# Fitting a helical minibinder to a thioesterase sheet

A patch of β-sheet poses a mixed chemical problem. Here, hydrophobic side chains lie among small polar groups, beside a loop carrying glycines and positive charges. A binder must cover the greasy surface while compensating any polar groups that it takes out of water.

The target is a thioesterase domain-containing protein from Pseudomonadota: MTGEGIIEGETGAQRLMGYVLDVGQGDGRARCHLTVGPGHTNRHGMLHGGIVATLLDNAMGATGSLSRDPGGRHPFLTISLNTQYLGPAREGEALMAVGRITGGGRKIMFIEGELRATADNRLVATATGVFKPLPQPKTEGAA

The starting design is a 78-residue minibinder: SEEASRMSPEEEAFFREVLGDPQKKALIAAVFGVESLDDYSPEQLRVLFAAFFRAVDNGANNDAQVQAVMRPVVAAVQ

Structure prediction before any mutation:
């Protein structure tokens, strides 16, 4: 999982959950990958809704980051996240969330996401959200 | 102040984008903590959006923090 544009083990949440962020596809969209393990599921082996939201939030926020920084490392915060849970995911399934900017400007962005099982492209969940870039000084006028 | 409640050209463009898109209207209504943006006049909406952008500028980072700032403003325009 190492390579250009791959981010893993960067935060405590990422290390705990084991998701991997890919900002290197060159299409302005970030992807968040997770293979569902026993630490992600309820007692019936189905993926917990909070983990679903985390995968979507990370893919969507990183997608916003890519609009400001080609490395996907410009920090973004979630103002609001609305998640639609469309189907279960089970232990052993590989999942990928993908973000897409749908509007906004420099201060506030509208971003959506889709979470799919990669083996059969089954749609597990979607999200819409409102995001804010952190007001950090840029060292070289990248925006 | 009334001058401080004015929106920049970029903020005006955002305002127009939201008003032209029913899904974005619903998302922003939820962020403001109101039932619908359609319950407000254009003049009232400009006050609300200006307050929203000032909240964002002043460090509001989630819908609860936005709503804490917006609540008195929403009450004042009603």
């Amino acid at each position: 999982m190492t390579g250009e544009g791959i981010i893993e083990g960067e935060t405590g949440a990422q290390r705990l959950m084991g998701y991997v962020l890919d900002v290197g596809q060159g299409d302005g969209r970030a992807r968040c990958h997770l293979t569902v393990g026993p630490g992600h599921t309820n007692r019936h082996g189905m993926l917990h809704g909070g983990i679903v939201a985390t995968l979507l939030d990370n893919a969507m926020g990183a997608t916003g980051s890519l609009s400001r920084d080609p490395g996907g490392r410009h920090p973004f915060l979630t103002i609001s996240l609305n998640t639609q849970y469309l189907g279960p995911a089970r232990e052993g399934e590989a999942l990928m969330a993908v973000g897409r900017i749908t509007g906004g400007g420099r201060k506030i962005m509208f971003i959506e996401g889709e979470l799919r099982a990669t083996a059969d492209n089954r749609l597990v969940a979607t999200a819409t959200g409102v995001f804010k870039p952190l007001p950090q000084p840029k060292t070289e006028g990248a925006a | 102040s009334e001058e401080a409640s004015r929106m920049s050209p970029e903020e005006e463009a955002f305002f127009r984008e939201v008003l032209g898109d029913p899904q974005k209207k619903a998302l922003i209504a939820a962020v403001f903590g109101v039932e619908s943006l359609d319950d407000y006049s254009p003049e009232q909406l400009r006050v609300l959006f200006a307050a929203f952008f000032r909240a964002v500028d002043n460090g509001a980072n989630n819908d609860a923090q936005v709503q804490a700032v917006m609540r008195p403003v929403v009450a004042a325009v009603q």

All structures and binding effects here come from computation rather than measurement. Swaps always refer to binder residues, and each candidate is built on and compared with the current lead, initially the starting design.

## p.Phe53Met

Problem: Phe53, in binder helix 3, rests against target Lys107. Should p.Phe53Met go into the affinity-maturation round?

Solution: No; it is predicted to undermine binding. Methionine still meets Lys107, and binder Asp57 now packs there too, but binder Val31 loses touch with target Val130. A flexible chain may support the interface less well than a rigid ring.

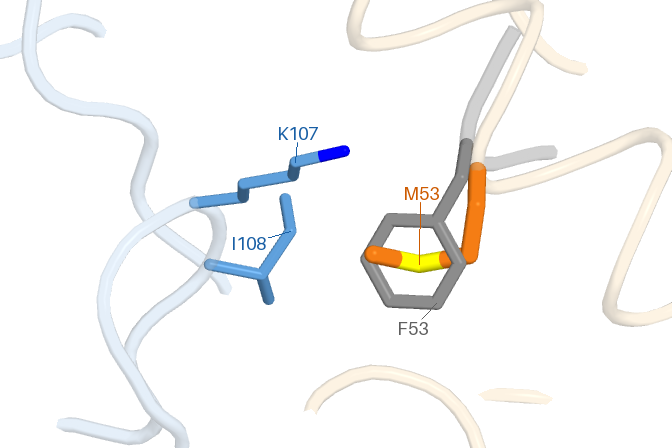
The p.Phe53Met swap, with the old side chain gray, the new one orange, and target Lys107 and Ile108 blue. Dashes in these pictures mark polar contacts in a single prediction; some don't hold up in repeat predictions, and the text doesn't count them.

## p.Glu10Tyr

Problem: Glu10, in helix 1, lies against target Arg106, forming a salt bridge and a hydrogen bond to its backbone. Does p.Glu10Tyr favour or disfavour binding?

Solution: It disfavours binding in the model. Tyrosine contacts target Gly105 and Arg106 but makes neither polar interaction, suggesting that a ring cannot replace the carboxylate here.

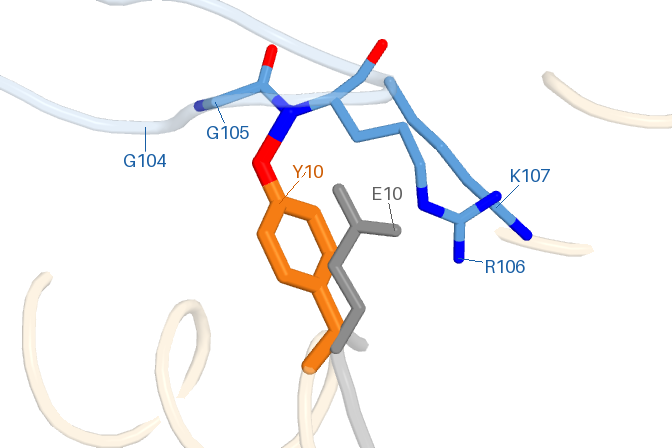
The p.Glu10Tyr swap beside target Gly105, Arg106 and Lys107.

## p.Gly59Tyr

Problem: Gly59, in a binder loop, only grazes target Lys132. Does the p.Gly59Tyr variant bind more tightly than the current lead?

Solution: No, it is predicted to bind far less tightly, and it cannot be placed reliably on the target. The loop may need glycine's small size or backbone freedom.

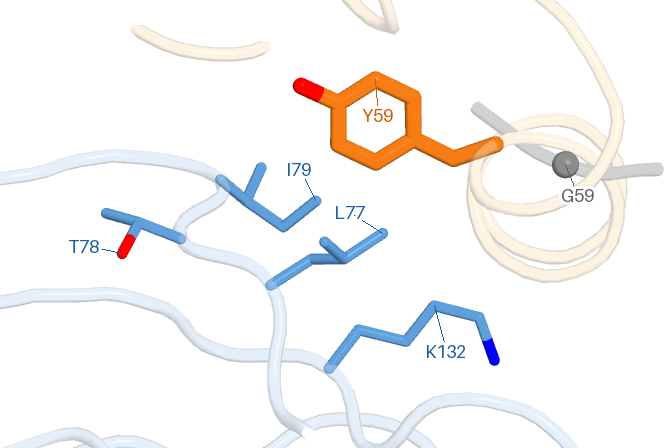
The p.Gly59Tyr swap with target Leu77, Ile79 and Lys132.

## p.Asn62His

Problem: Asn62, in the same loop, brushes target Thr78 and Ile79. Does p.Asn62His damage binding?

Solution: It does; predicted binding suffers. Histidine retains only a faint contact with Ile79, a difference too small to explain the result.

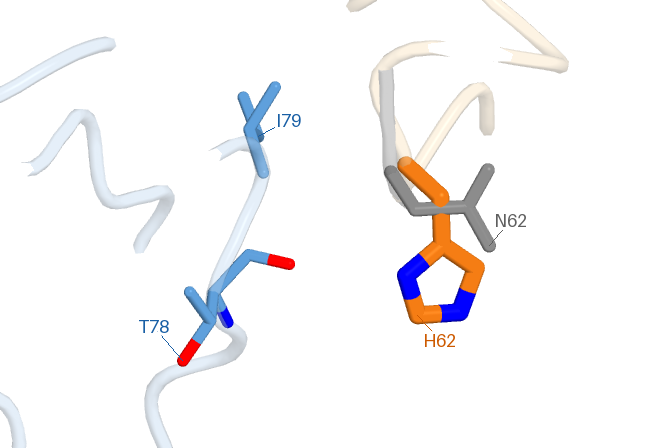
The p.Asn62His swap near target Thr78 and Ile79.

## p.Leu27Phe and p.Asp57Gly

Problem: Leu27, in helix 2, sits against target Phe110 and Thr128, while Asp57, in helix 3, forms a salt bridge with target Lys107. Should p.Leu27Phe and p.Asp57Gly go forward together?

Solution: No; they are expected to undermine binding severely, and no dependable complex emerges. Glycine removes the charge and tends to destabilize helices, while phenylalanine may crowd the sheet. Either swap could be responsible.

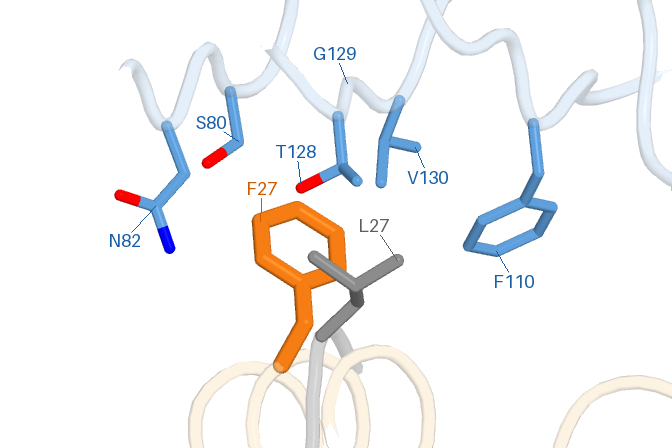
The p.Leu27Phe swap with target Phe110, Thr128 and Val130.

## p.Asp63Glu

Problem: Asp63, in helix 4, shares a backbone-to-backbone hydrogen bond with target Ile79. Does p.Asp63Glu favour or disfavour binding?

Solution: It strongly favours predicted binding, and this candidate becomes the current lead. Glutamate keeps the charge and adds a methylene group, yet only skims target Ile79 and Ser80. The contacts do not explain the gain.

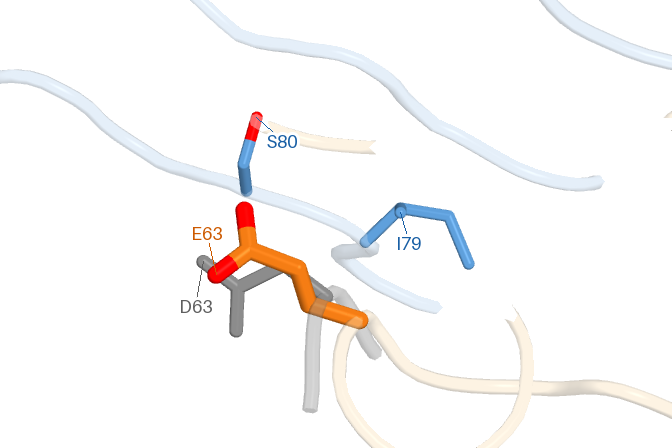
The p.Asp63Glu swap beside target Ile79 and Ser80.

## p.Val56Leu

Problem: Val56, in helix 3, contacts target Ile108 and Lys132, and its backbone hydrogen-bonds to that lysine. Does the p.Val56Leu variant bind more tightly than the current lead?

Solution: No, about as tightly in the model, so valine stays. Leucine keeps the Ile108 contact and the hydrogen bond but loses the packing against Lys132, which may matter little.

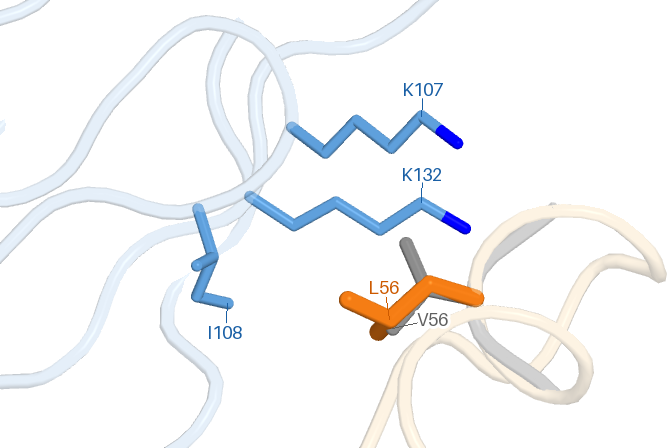
The p.Val56Leu swap among target Lys107, Ile108 and Lys132.

## p.Glu11His and p.Glu63Trp

Problem: Glu11, in helix 1, pairs its charge with target Lys107, and Glu63 lightly touches target Ile79 and Ser80. Does combining p.Glu11His with p.Glu63Trp damage binding?

Solution: It does; computed binding suffers greatly, and the binder's placement becomes uncertain. Losing the acid, adding a bulky indole, or both could account for this.

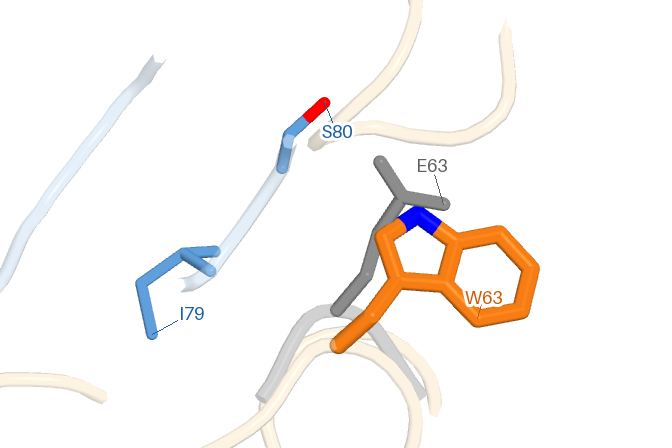
The p.Glu63Trp swap with target Ile79 and Ser80.

## p.Glu11Tyr and p.Lys24Trp

Problem: Glu11 forms a salt bridge with target Lys107. Lys24, in helix 2, hydrogen-bonds to the backbone of target Thr102 and lies against target Phe110. Should p.Glu11Tyr and p.Lys24Trp enter affinity maturation?

Solution: No; the pair is predicted to weaken binding sharply, leaving no trustworthy bound structure. Both swaps replace a charged group with an aromatic ring, probably sacrificing polar interactions, but their effects cannot be separated.

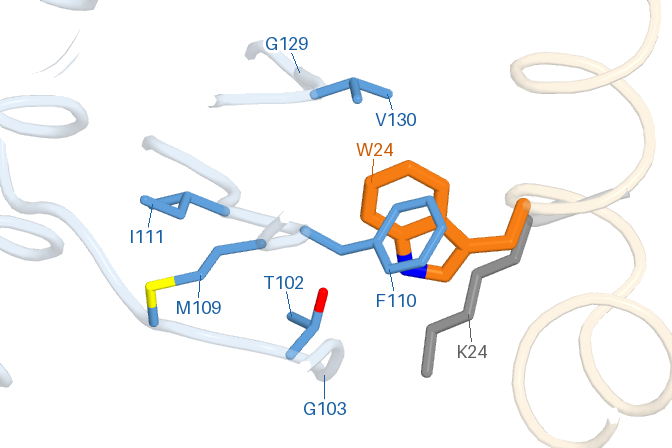
The p.Lys24Trp swap, overlaid on the earlier design's pose, with target Thr102, Gly103 and Phe110.

## p.Phe53Ile

Problem: The ring of binder Phe53 leans on target Lys107. Does p.Phe53Ile favour or disfavour binding?

Solution: It strongly disfavours modelled binding. Isoleucine scarcely reaches Lys107. Other changes look helpful but do not compensate: binder Asp57 packs against that lysine, binder Arg54 no longer holds a like charge near it, and binder Glu63 hydrogen-bonds to target Ser80. Since methionine also falls short, the flat aromatic face probably suits this position.

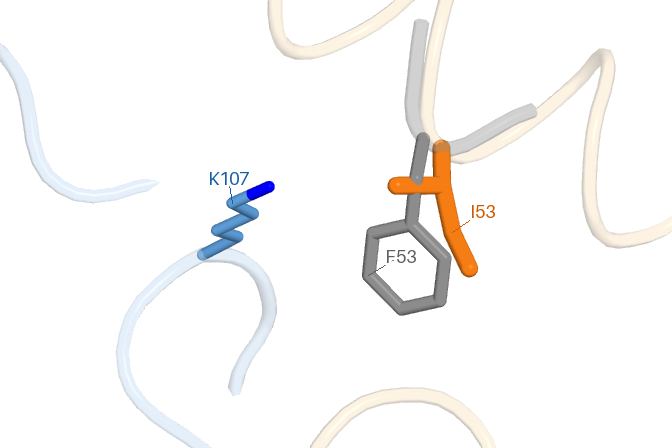
The p.Phe53Ile swap next to target Lys107.

## p.Glu17Asp

Problem: Glu17, in helix 1, lies against target Gly103 and hydrogen-bonds to the backbone of target Gly104. Does the p.Glu17Asp variant bind more tightly than the current lead?

Solution: No, less tightly, according to the prediction. Aspartate keeps the hydrogen bond but loses the Gly103 contact, so glutamate's extra length seems to let it do both jobs.

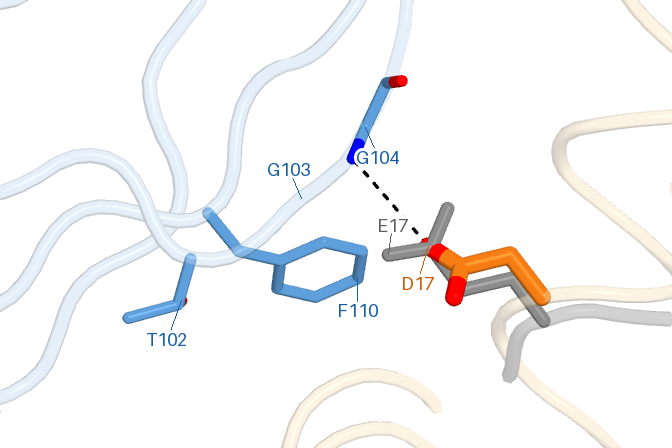
The p.Glu17Asp swap beside target Gly103 and Gly104.

## p.Glu10Asp and p.Ala30Gln

Problem: Glu10 engages target Arg106 through packing, a salt bridge and a hydrogen bond to its backbone. Ala30, in helix 2, has no consistent target contact. Does combining p.Glu10Asp with p.Ala30Gln damage binding?

Solution: It doesn't; predicted binding improves, and both swaps join Glu63 in the current lead. Asp10 gives up the salt bridge but keeps the other Arg106 interactions. Gln30 hydrogen-bonds to target Ser80 and Asn82, and binder Glu63 also bonds to Ser80. These polar links are a plausible cause, although neither swap is tested alone.

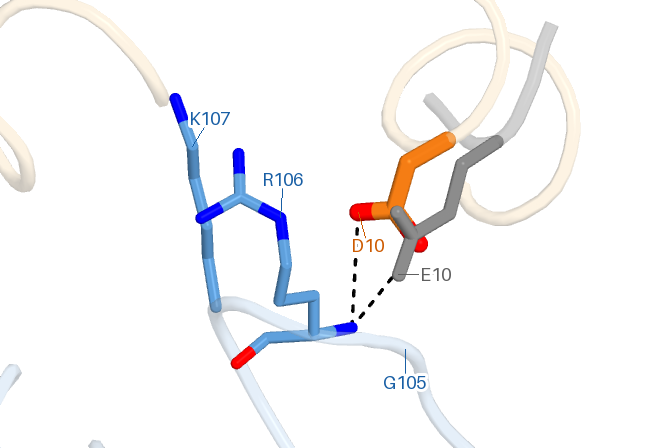
The p.Glu10Asp swap with target Gly105, Arg106 and Lys107.

## p.Lys24Arg and p.Asn62Glu

Problem: Lys24 spans the target's Thr102 backbone and Phe110 ring, while Asn62 grazes target Thr78 and Ile79. Should p.Lys24Arg and p.Asn62Glu go into the maturation round?

Solution: No; they greatly undermine computed binding. Arginine makes the same contacts as lysine, and glutamate the same faint ones as asparagine. The contacts reveal neither the cause nor which swap is to blame.

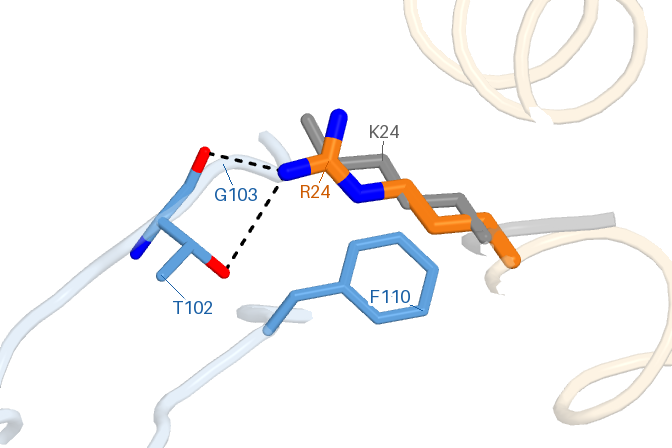
The p.Lys24Arg swap near target Thr102, Gly103 and Phe110.

## p.Asp10Glu and p.Lys24Ile

Problem: Asp10 touches target Arg106 and bonds to its backbone, while Lys24 engages target Thr102 and Phe110. Do p.Asp10Glu and p.Lys24Ile together favour or disfavour binding?

Solution: They heavily disfavour predicted binding, and no reliable arrangement is found. Earlier leads accommodate Glu10, so suspicion falls on isoleucine, whose side chain cannot hydrogen-bond to Thr102, though this pair cannot prove it.

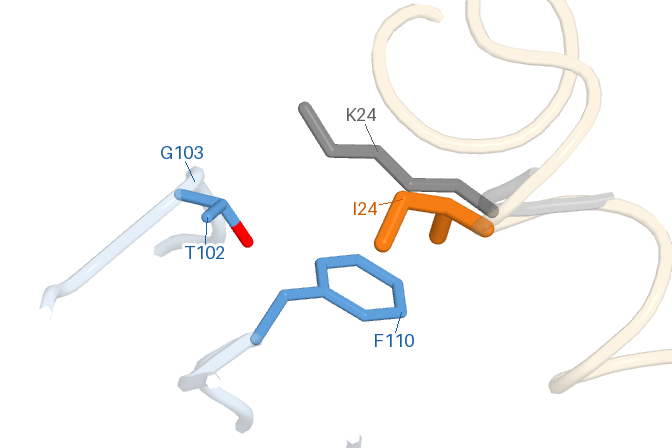
The p.Lys24Ile swap, overlaid on the earlier design's pose, with target Thr102, Gly103 and Phe110.

## p.Leu27Tyr and p.Val56Phe

Problem: In the current lead, Leu27 rests on target Phe110, and Val56 on target Ile108 and Lys132. Does the variant with p.Leu27Tyr and p.Val56Phe bind more tightly?

Solution: No, it is expected to bind far less tightly. Tyr27 spreads across target Ser80, Asn82, Phe110 and Thr128 through Val130, hydrogen-bonding to Ser80 and the Thr128 backbone. Phe56 keeps valine's contacts and adds target Ile79, but binder Val31 loses target Val130. One or both rings may disturb neighbouring packing, so more contact need not mean a better fit.

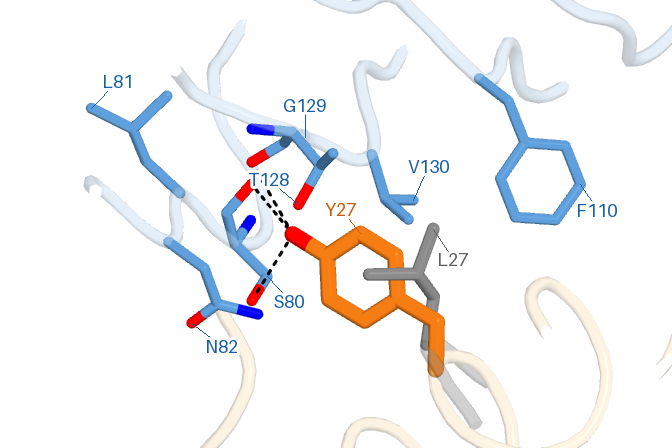
The p.Leu27Tyr swap with target Ser80, Asn82, Phe110, Thr128 and Val130.

## p.Glu63Leu

Problem: Glu63 now shares a backbone hydrogen bond with target Ile79, and both touches and hydrogen-bonds to target Ser80. Does p.Glu63Leu damage binding?

Solution: It doesn't; modelled binding is about the same, and glutamate stays. Leucine only brushes Ile79, and binder Gln30 loses its bond to Ser80. These hydrogen bonds therefore appear dispensable, as does the charge at position 63.

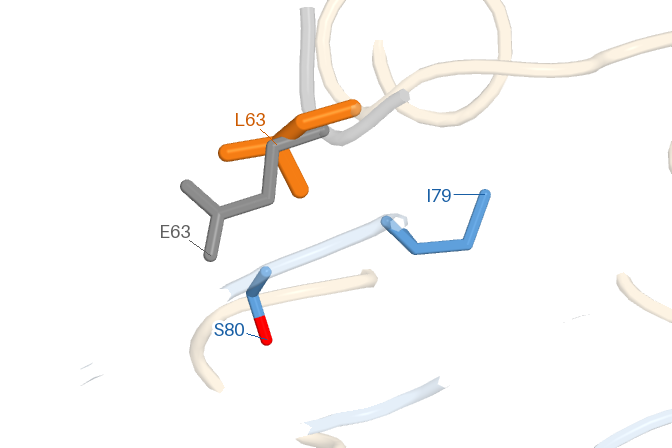
The p.Glu63Leu swap beside target Ile79 and Ser80.

## The design with p.Glu10Asp, p.Ala30Gln and p.Asp63Glu

The best design overall carries these three swaps and is predicted to bind far better than the start, with a confidently modelled interface: SEEASRMSPDEEAFFREVLGDPQKKALIAQVFGVESLDDYSPEQLRVLFAAFFRAVDNGANNEAQVQAVMRPVVAAVQ

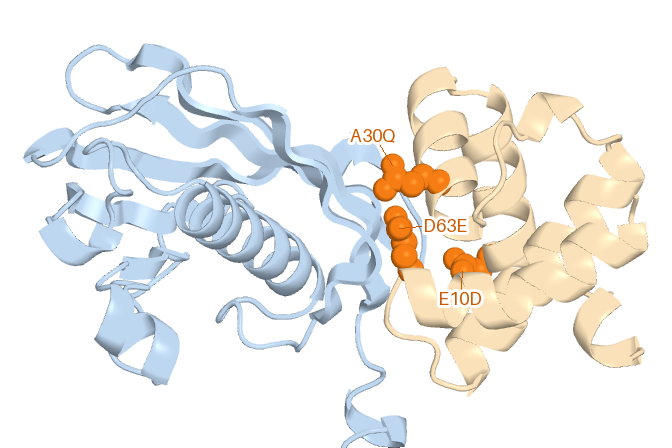
The whole final complex, with the target pale blue, the binder pale orange, and side chains that differ from the start as orange spheres.

## What this target wants from a binder

The predictions favour a hydrophobic centre with a polar rim. Binder Phe14, Val18, Leu27, Ile28, Val31, Phe52 and Val56 cover target Ile79, Ile108, Phe110 and Val130, although most of these binder positions go untested. Position 56 accepts valine or leucine.

Along the target's basic loop, the favoured binder has an acid at 10, the reach of glutamate at 17 and phenylalanine at 53. It also keeps Glu11 and Asp57 for target Lys107 and Lys24 for target Thr102, and offers Gln30 to target Ser80 and Asn82, though that evidence comes only from paired swaps. At 63, glutamate does far better than aspartate, and leucine does about as well as glutamate.

The predictions argue against tyrosine at binder position 59, histidine at 62, and aromatic rings at 27 and 56 together. Even conservative swaps deserve checking, since one methylene group can shift predicted binding substantially.